The target is a YraN family protein from Arcanobacterium hippocoleae.

Target sequence: MELTTKERTEIAAYTNRELGAWGEDLAVQMLATKGFSILARNWRCRYGEIDIVAFDPQDRAVIAMEVKTRRTVQSGLPEEAITVQKLQRLRILIVAWISAHREECRHLFWNELQVQVIAVDIRGDHYAIRYLREL

Starting nanobody, numbered sequentially: EVQLVESGGGLVQPGGSLRLSCAASGGFGSNYAMGWFRQAPGKEREFVAAIDLIHGASAYADSVKGRFTISADNSKNTAYLQMNSLKPEDTAVYYCAKPDNDGGLDWGQGTLVTVSS

Folding the sequences together gives this model.
Amino acid sequence: MELTTKERTEIAAYTNRELGAWGEDLAVQMLATKGFSILARNWRCRYGEIDIVAFDPQDRAVIAMEVKTRRTVQSGLPEEAITVQKLQRLRILIVAWISAHREECRHLFWNELQVQVIAVDIRGDHYAIRYLREL
Amino acid sequence: EVQLVESGGGLVQPGGSLRLSCAASGGFGSNYAMGWFRQAPGKEREFVAAIDLIHGASAYADSVKGRFTISADNSKNTAYLQMNSLKPEDTAVYYCAKPDNDGGLDWGQGTLVTVSS
Repeated sequence: MELTTKERTEIAAYTNRELGAWGEDLAVQMLATKGFSILARNWRCRYGEIDIVAFDPQDRAVIAMEVKTRRTVQSGLPEEAITVQKLQRLRILIVAWISAHREECRHLFWNELQVQVIAVDIRGDHYAIRYLREL
Repeated sequence: EVQLVESGGGLVQPGGSLRLSCAASGGFGSNYAMGWFRQAPGKEREFVAAIDLIHGASAYADSVKGRFTISADNSKNTAYLQMNSLKPEDTAVYYCAKPDNDGGLDWGQGTLVTVSS
């Protein structure tokens, strides 16, 4: 996917925090085009945090997601390994989230809870989004 | 520091039942969610079930839905996994875990469940 000249210029000046926020916004936009509903963003509790909670109506799944945004300065940078422990923590945290939001989610008739990682990789004037649950 | 100690594992025939316990030696503290995981020989550790001890929601892996039940007794600082209709593929070391302060999990040492005819 291509970045406009304006987008490239803005992204080049981003701090890591701003880059993370940009990547999260992009992930939300892409989830919406795939027909997902966004139920929460940047939810925090005493157990930890979830970047995105989304609903996939096709699978009827409520999904906790972490977004990783990376600048790739050269071709061939190794894919960053997603820690198994972070994904396992998200499996616990999505239970806490759905418990606290039971009434808000009743109308969805969800039947599955999932976890995913969304990788946003920037390469010059392009970016790519990958859904790492399948990998 | 809280230590998690699993117990209740053993040898059982297919179709049998076991109840696992996870005792939290200082209580669950400010962490009110926990999970059960299992690891079969030669395989990666996989999710089994999780519970929010305050709000009561629970979730299960598809492979155990309808057969396993997670619960807790906060007065005993103990969580339970009731395992019914056990199958040979349920054979694994079962671990309990809770969130830590560093974005990871604190794990127990595990309890072995063997389902064999």

All structures and outcomes here are computed predictions, not measurements.

The first mutant combines S30L in CDR1, where serine rests against target R46, with I54V in CDR2, where isoleucine makes no lasting contact. With these substitutions, the binder likely ranks alongside the starting design, which remains the parent sequence. L30 only grazes target R46 and Y47, and V54 finds no partner, suggesting that both positions are peripheral.

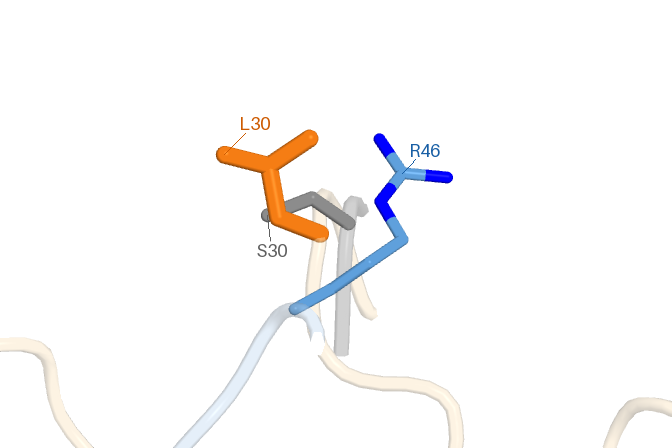
S30L beside target R46, with the old side chain gray, the new one orange and the target blue. Dashes in these pictures mark polar contacts in a single prediction; the text follows the consensus of the predictions, so the two can differ.

H55G removes a CDR2 histidine lying against target S99, and G103D replaces a CDR3 glycine that brushes target R89. Swapped into the parent sequence, the pair boosts predicted binding and is kept. The G55 backbone hydrogen-bonds to target R102, while D103 forms salt bridges with target K86 and R89. Glycine may let its loop settle closer, and aspartate suits the basic patch, but their contributions cannot be separated.

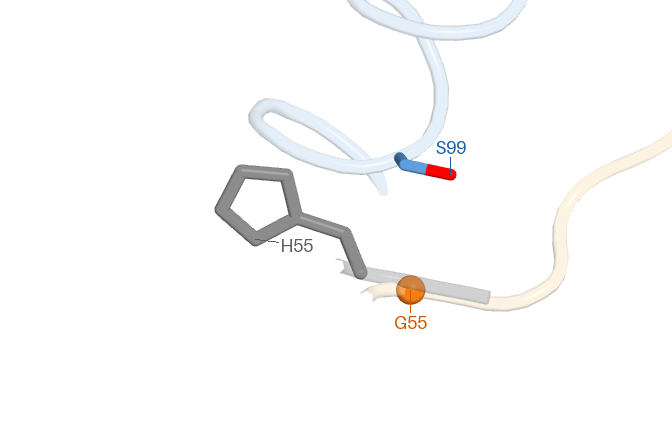
H55G beside target S99.

A33P changes a CDR1 alanine that just reaches target I92. D100E lengthens a CDR3 residue that holds target R89 through a salt bridge and a backbone hydrogen bond. With the parent sequence as the baseline, the substitutions raise predicted affinity, and both carry forward. P33 nestles against target Y47, I92 and A96, while binder N31 gains a backbone hydrogen bond to target Y47 and binder L105 meets target I92. E100 keeps the backbone bond, but neither it nor binder D103 now forms a salt bridge with target R89. Better nonpolar packing around the proline ring is therefore the likelier explanation.

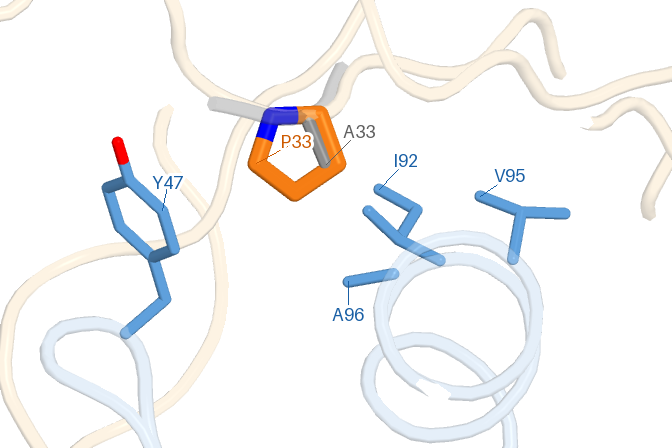
A33P among target Y47, I92, V95 and A96.

A50S and A59T add hydroxyls to CDR2, where A50 contacts target I92 and V95, and A59 contacts target L113. The computed verdict is a gain, and both join the parent sequence. The packing survives, and S50 adds a hydrogen bond to the backbone of target R91. Binder N31 also packs against target A96 and bonds to its backbone, while binder P99 reaches target L93. A small hydroxyl plausibly adds a bond without crowding the helix, though neither substitution is tested alone.

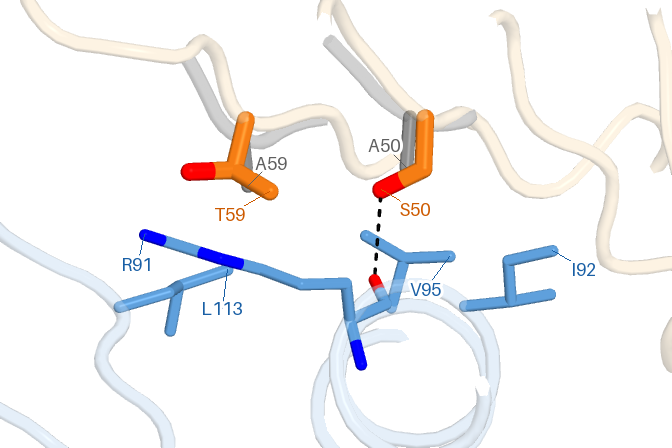
A50S and A59T with target R91, I92, V95 and L113.

G35L puts a side chain on a CDR1 glycine that skims target I92, and P99A trims a CDR3 proline seated against target Y47, I92 and L93. For this mutant, predicted affinity falls steeply, so the parent sequence stands. No reliable complex emerges. Leucine may not fit at position 35, alanine may leave the nonpolar patch poorly covered, or both.

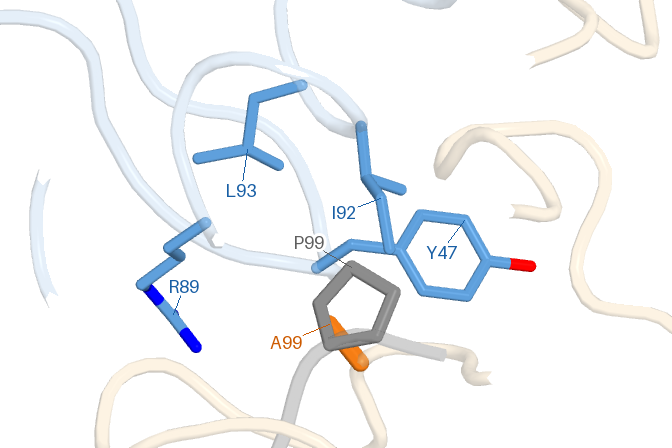
P99A laid onto the parent pose, with target Y47, R89, I92 and L93.

D102W and D103W replace two CDR3 aspartates, each now only lightly touching target R89. With these substitutions, the binder likely ranks below the parent sequence, and they are dropped. W102 spreads over target R44, G48 and E49, while W103 adds little. Binder N31 releases target A96, and binder P99 leaves target L93. The new aromatic surface may not repay the loss of negative charge beside a basic patch.

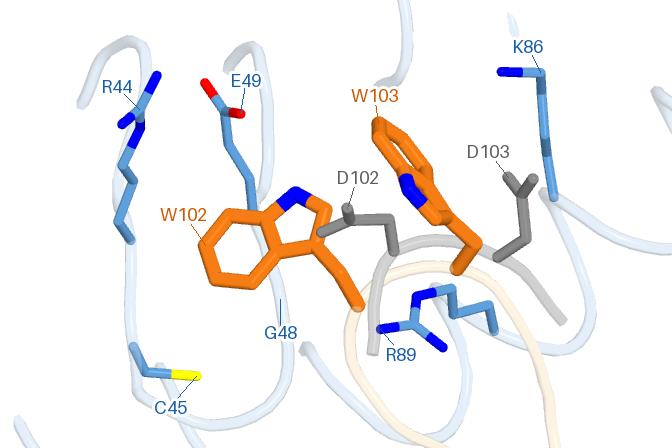
D102W and D103W with target R44, G48, E49, K86 and R89.

G35W again changes the glycine near target I92. Its partner A57D replaces a CDR2 alanine that lies against target V95 and S99 and makes a backbone hydrogen bond to the latter. Swapped into the parent sequence, they severely impair predicted binding and are discarded. With no dependable pose, both a tryptophan clash and a charge beside nonpolar V95 of the target remain possible causes.

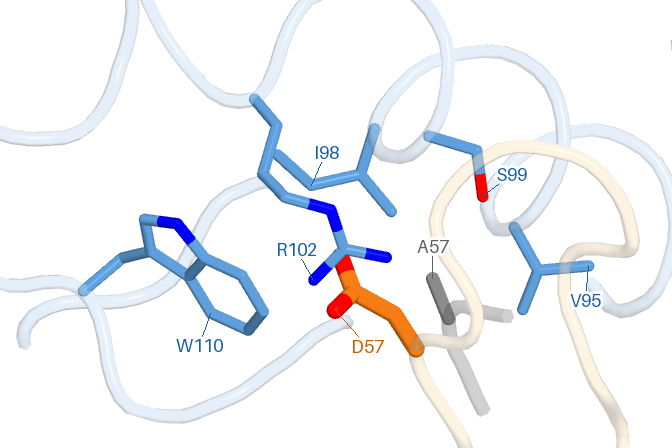
A57D laid onto the parent pose, with target V95, I98, S99, R102 and W110.

N31G removes the CDR1 asparagine bonded to target Y47 and A96, and E100G removes the glutamate whose backbone bonds to target R89. Against the parent sequence, the pair keeps predicted affinity near baseline and is not adopted. Both glycines make only glancing contact, but binder D52 gains packing with target A96 and a hydrogen bond to target S99, which may compensate.

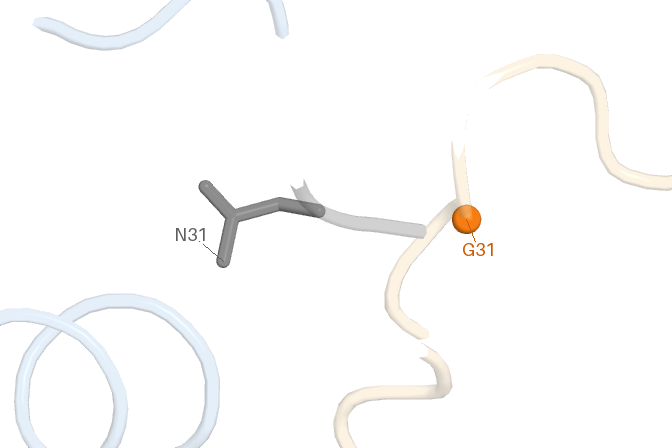
N31G with the old binder laid onto the new pose and no target residue near enough to draw.

G55I in CDR2 and N101V in CDR3 replace residues whose backbones bond to target R102 and R89, respectively. The computed verdict is a loss, and neither is kept. Both bonds vanish, as does the one between binder A57 and target S99. I55 leans on that serine, much as the original histidine did, and V101 has no stable contact. Branched side chains may hinder the loop shapes these bonds require.

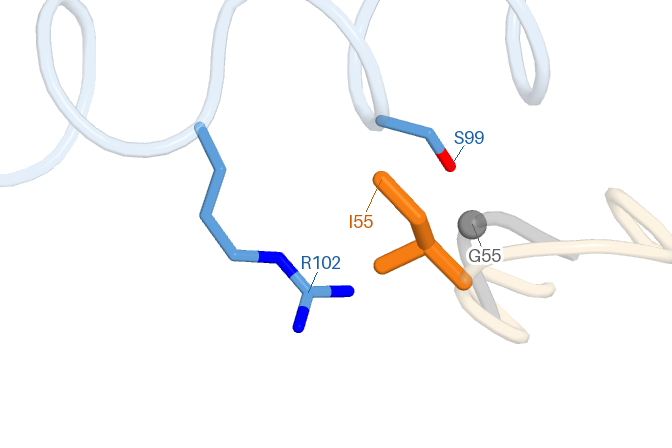
G55I with target S99 and R102.

F28I alters a CDR1 residue at the edge of target R46, and L105F enlarges a CDR3 leucine fitted against target Q88, R89 and I92. For this mutant, expected affinity falls relative to the parent sequence, which is retained. I28 loses touch, and F105 keeps target R89 and I92 but gives up Q88. Binder A57 also loses its bond to target S99. A flat ring may follow this helix surface less well than leucine, although F28I could contribute.

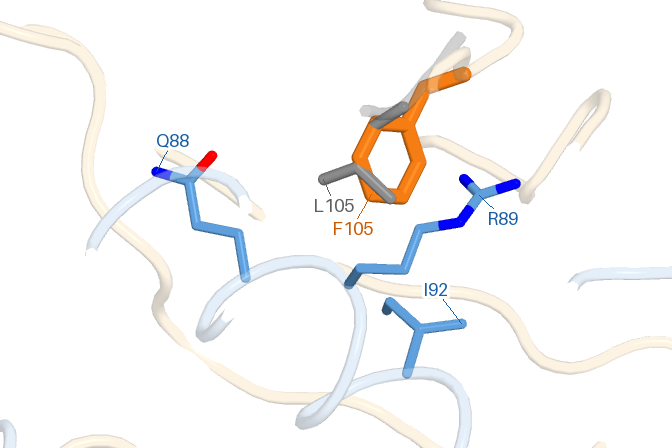
L105F with target Q88, R89 and I92.

N31G, at the asparagine engaging target Y47 and A96, now comes with P99I, at the proline covering target Y47, I92 and L93. With these substitutions, the binder likely ranks level with the parent sequence, which stays unchanged. I99 covers the same residues, suggesting that another sizeable nonpolar side chain can serve. G31 keeps the backbone bond to target Y47, and binder D52 again picks up target A96 and S99.

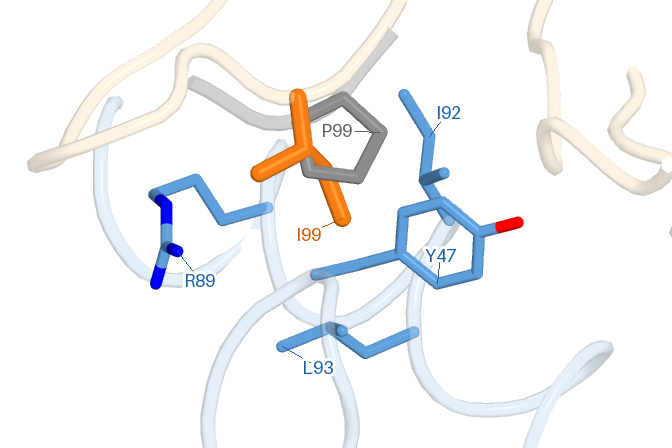
P99I with target Y47, R89, I92 and L93.

P33A reverts the proline contacting target Y47, I92 and A96. S50N enlarges the serine that bonds to target R91 and sits against I92 and V95. Swapped into the parent sequence, the pair greatly weakens predicted binding and is rejected. No trustworthy pose remains. Since earlier designs dock with alanine at position 33, crowding by asparagine is a plausible cause, perhaps compounded by lost proline packing.

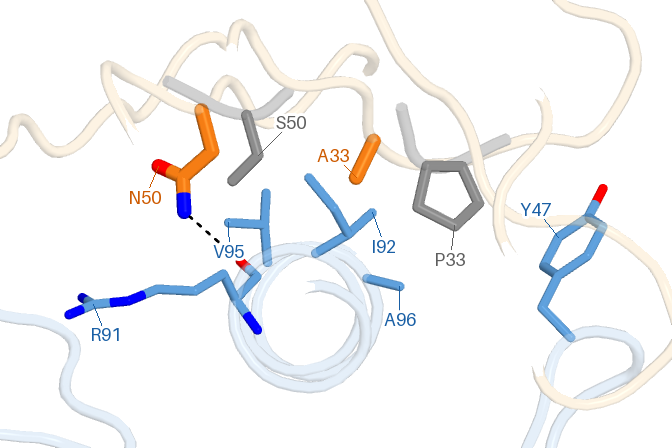
P33A and S50N with target Y47, R91, I92, V95 and A96.

N31V replaces the asparagine bonded to target Y47 and A96, while E100R reverses the charge of a residue bonded to target R89. With the parent sequence as the baseline, modelled affinity holds about steady, and neither carries forward. V31 makes backbone hydrogen bonds to target R46 and Y47, and R100 retains the one to target R89. Reliance on the main chain probably explains why these positions accept such different chemistry.

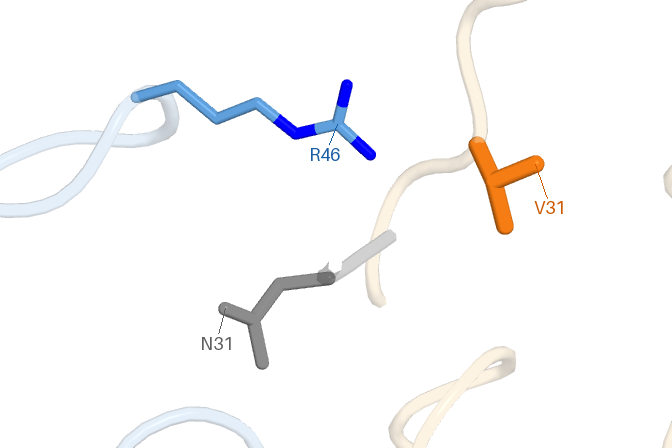
N31V near target R46, with the old binder laid onto the new pose.

A97W and D103N change CDR3 residues in faint contact with target I92 and R89, respectively. The computed verdict is a heavy loss, and both are set aside. The complex is too uncertain to supply contacts. Tryptophan may overfill the base of the loop, though removing the aspartate's charge could also matter.

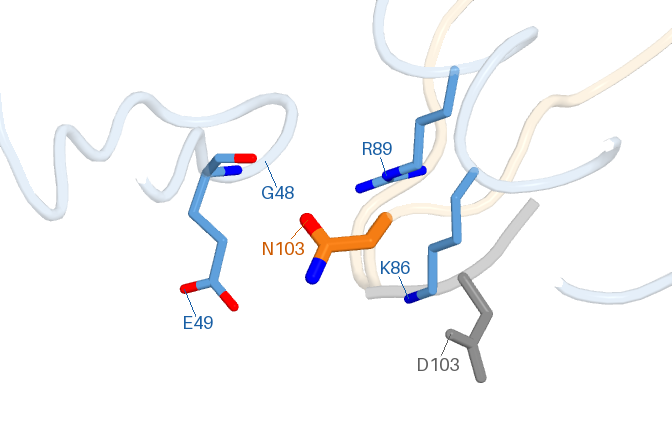
D103N laid onto the parent pose, with target G48, E49, K86 and R89.

M34F changes a CDR1 methionine that scarcely meets target I92, and L105R replaces the leucine against target Q88, R89 and I92. For this mutant, predicted affinity drops far below that of the parent sequence, which stands. No convincing pose is found. Arginine beside target R89 may be repelled, and phenylalanine may disturb the nanobody's core.

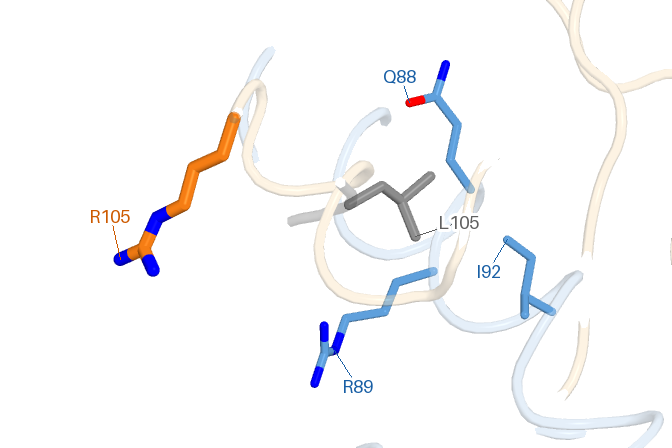
L105R laid onto the parent pose, with target Q88, R89 and I92.

Y32W enlarges a CDR1 tyrosine resting on target Y47, and D103W replaces the aspartate bordering target R89. With these substitutions, the binder likely ranks below the parent sequence, and neither is kept. Each tryptophan merely reproduces the old contact, while binder N31 loses target A96 and binder P99 loses target L93. Those losses also occur in a neutral mutant, so the contacts do not explain the result. D103W appears in both this and an earlier loss, making it a suspect.

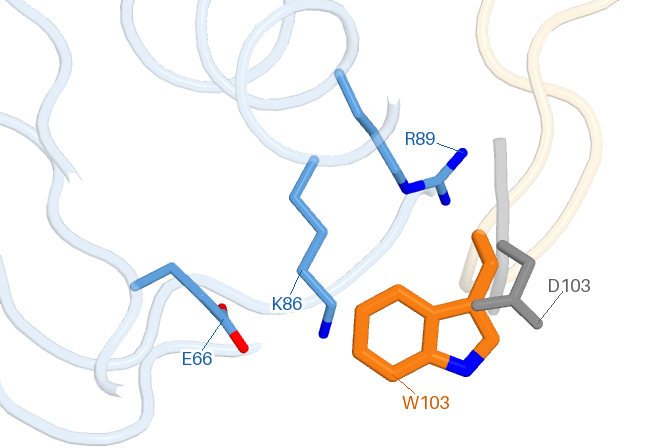
D103W with target E66, K86 and R89.

The best design carries A33P, A50S, H55G, A59T, D100E and G103D. It has a confidently modelled interface and is predicted to bind far better than the start.

Final sequence: EVQLVESGGGLVQPGGSLRLSCAASGGFGSNYPMGWFRQAPGKEREFVASIDLIGGASTYADSVKGRFTISADNSKNTAYLQMNSLKPEDTAVYYCAKPENDDGLDWGQGTLVTVSS

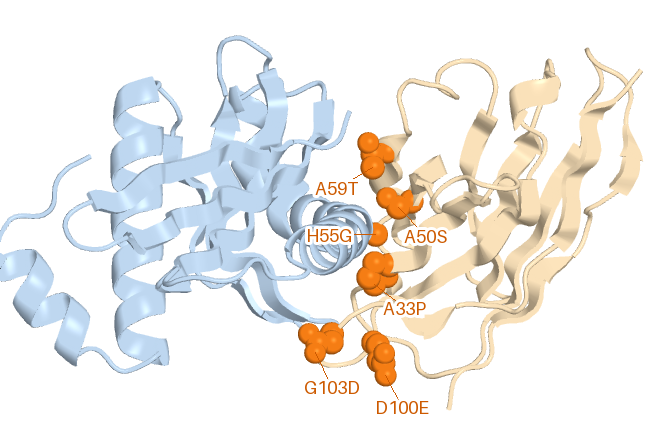
The final complex, with the target pale blue, the binder pale orange and the changed side chains as orange spheres.

The predictions favor compact packing along the target helix from Q88 to R102 and against neighboring Y47. On the binder, that means proline at 33, proline or isoleucine at 99 and leucine at 105, supported by aromatic Y32, F37 and F47. CDR2 does best with small residues: serine at 50 bonding to the helix backbone, glycine at 55, alanine at 57 and threonine at 59. CDR3 holds target R89 through the backbones of binder residues 100, 101 and 104, with aspartates preferred nearby at 102 and 103. Binder positions 31 and 100 tolerate varied side chains.

Because every substitution is tested in a pair, the cautions are inferences. The predictions argue against added bulk at binder positions 34, 35, 50, 55 and 97, charge at 57, arginine or phenylalanine at 105, and tryptophan in place of the CDR3 aspartates.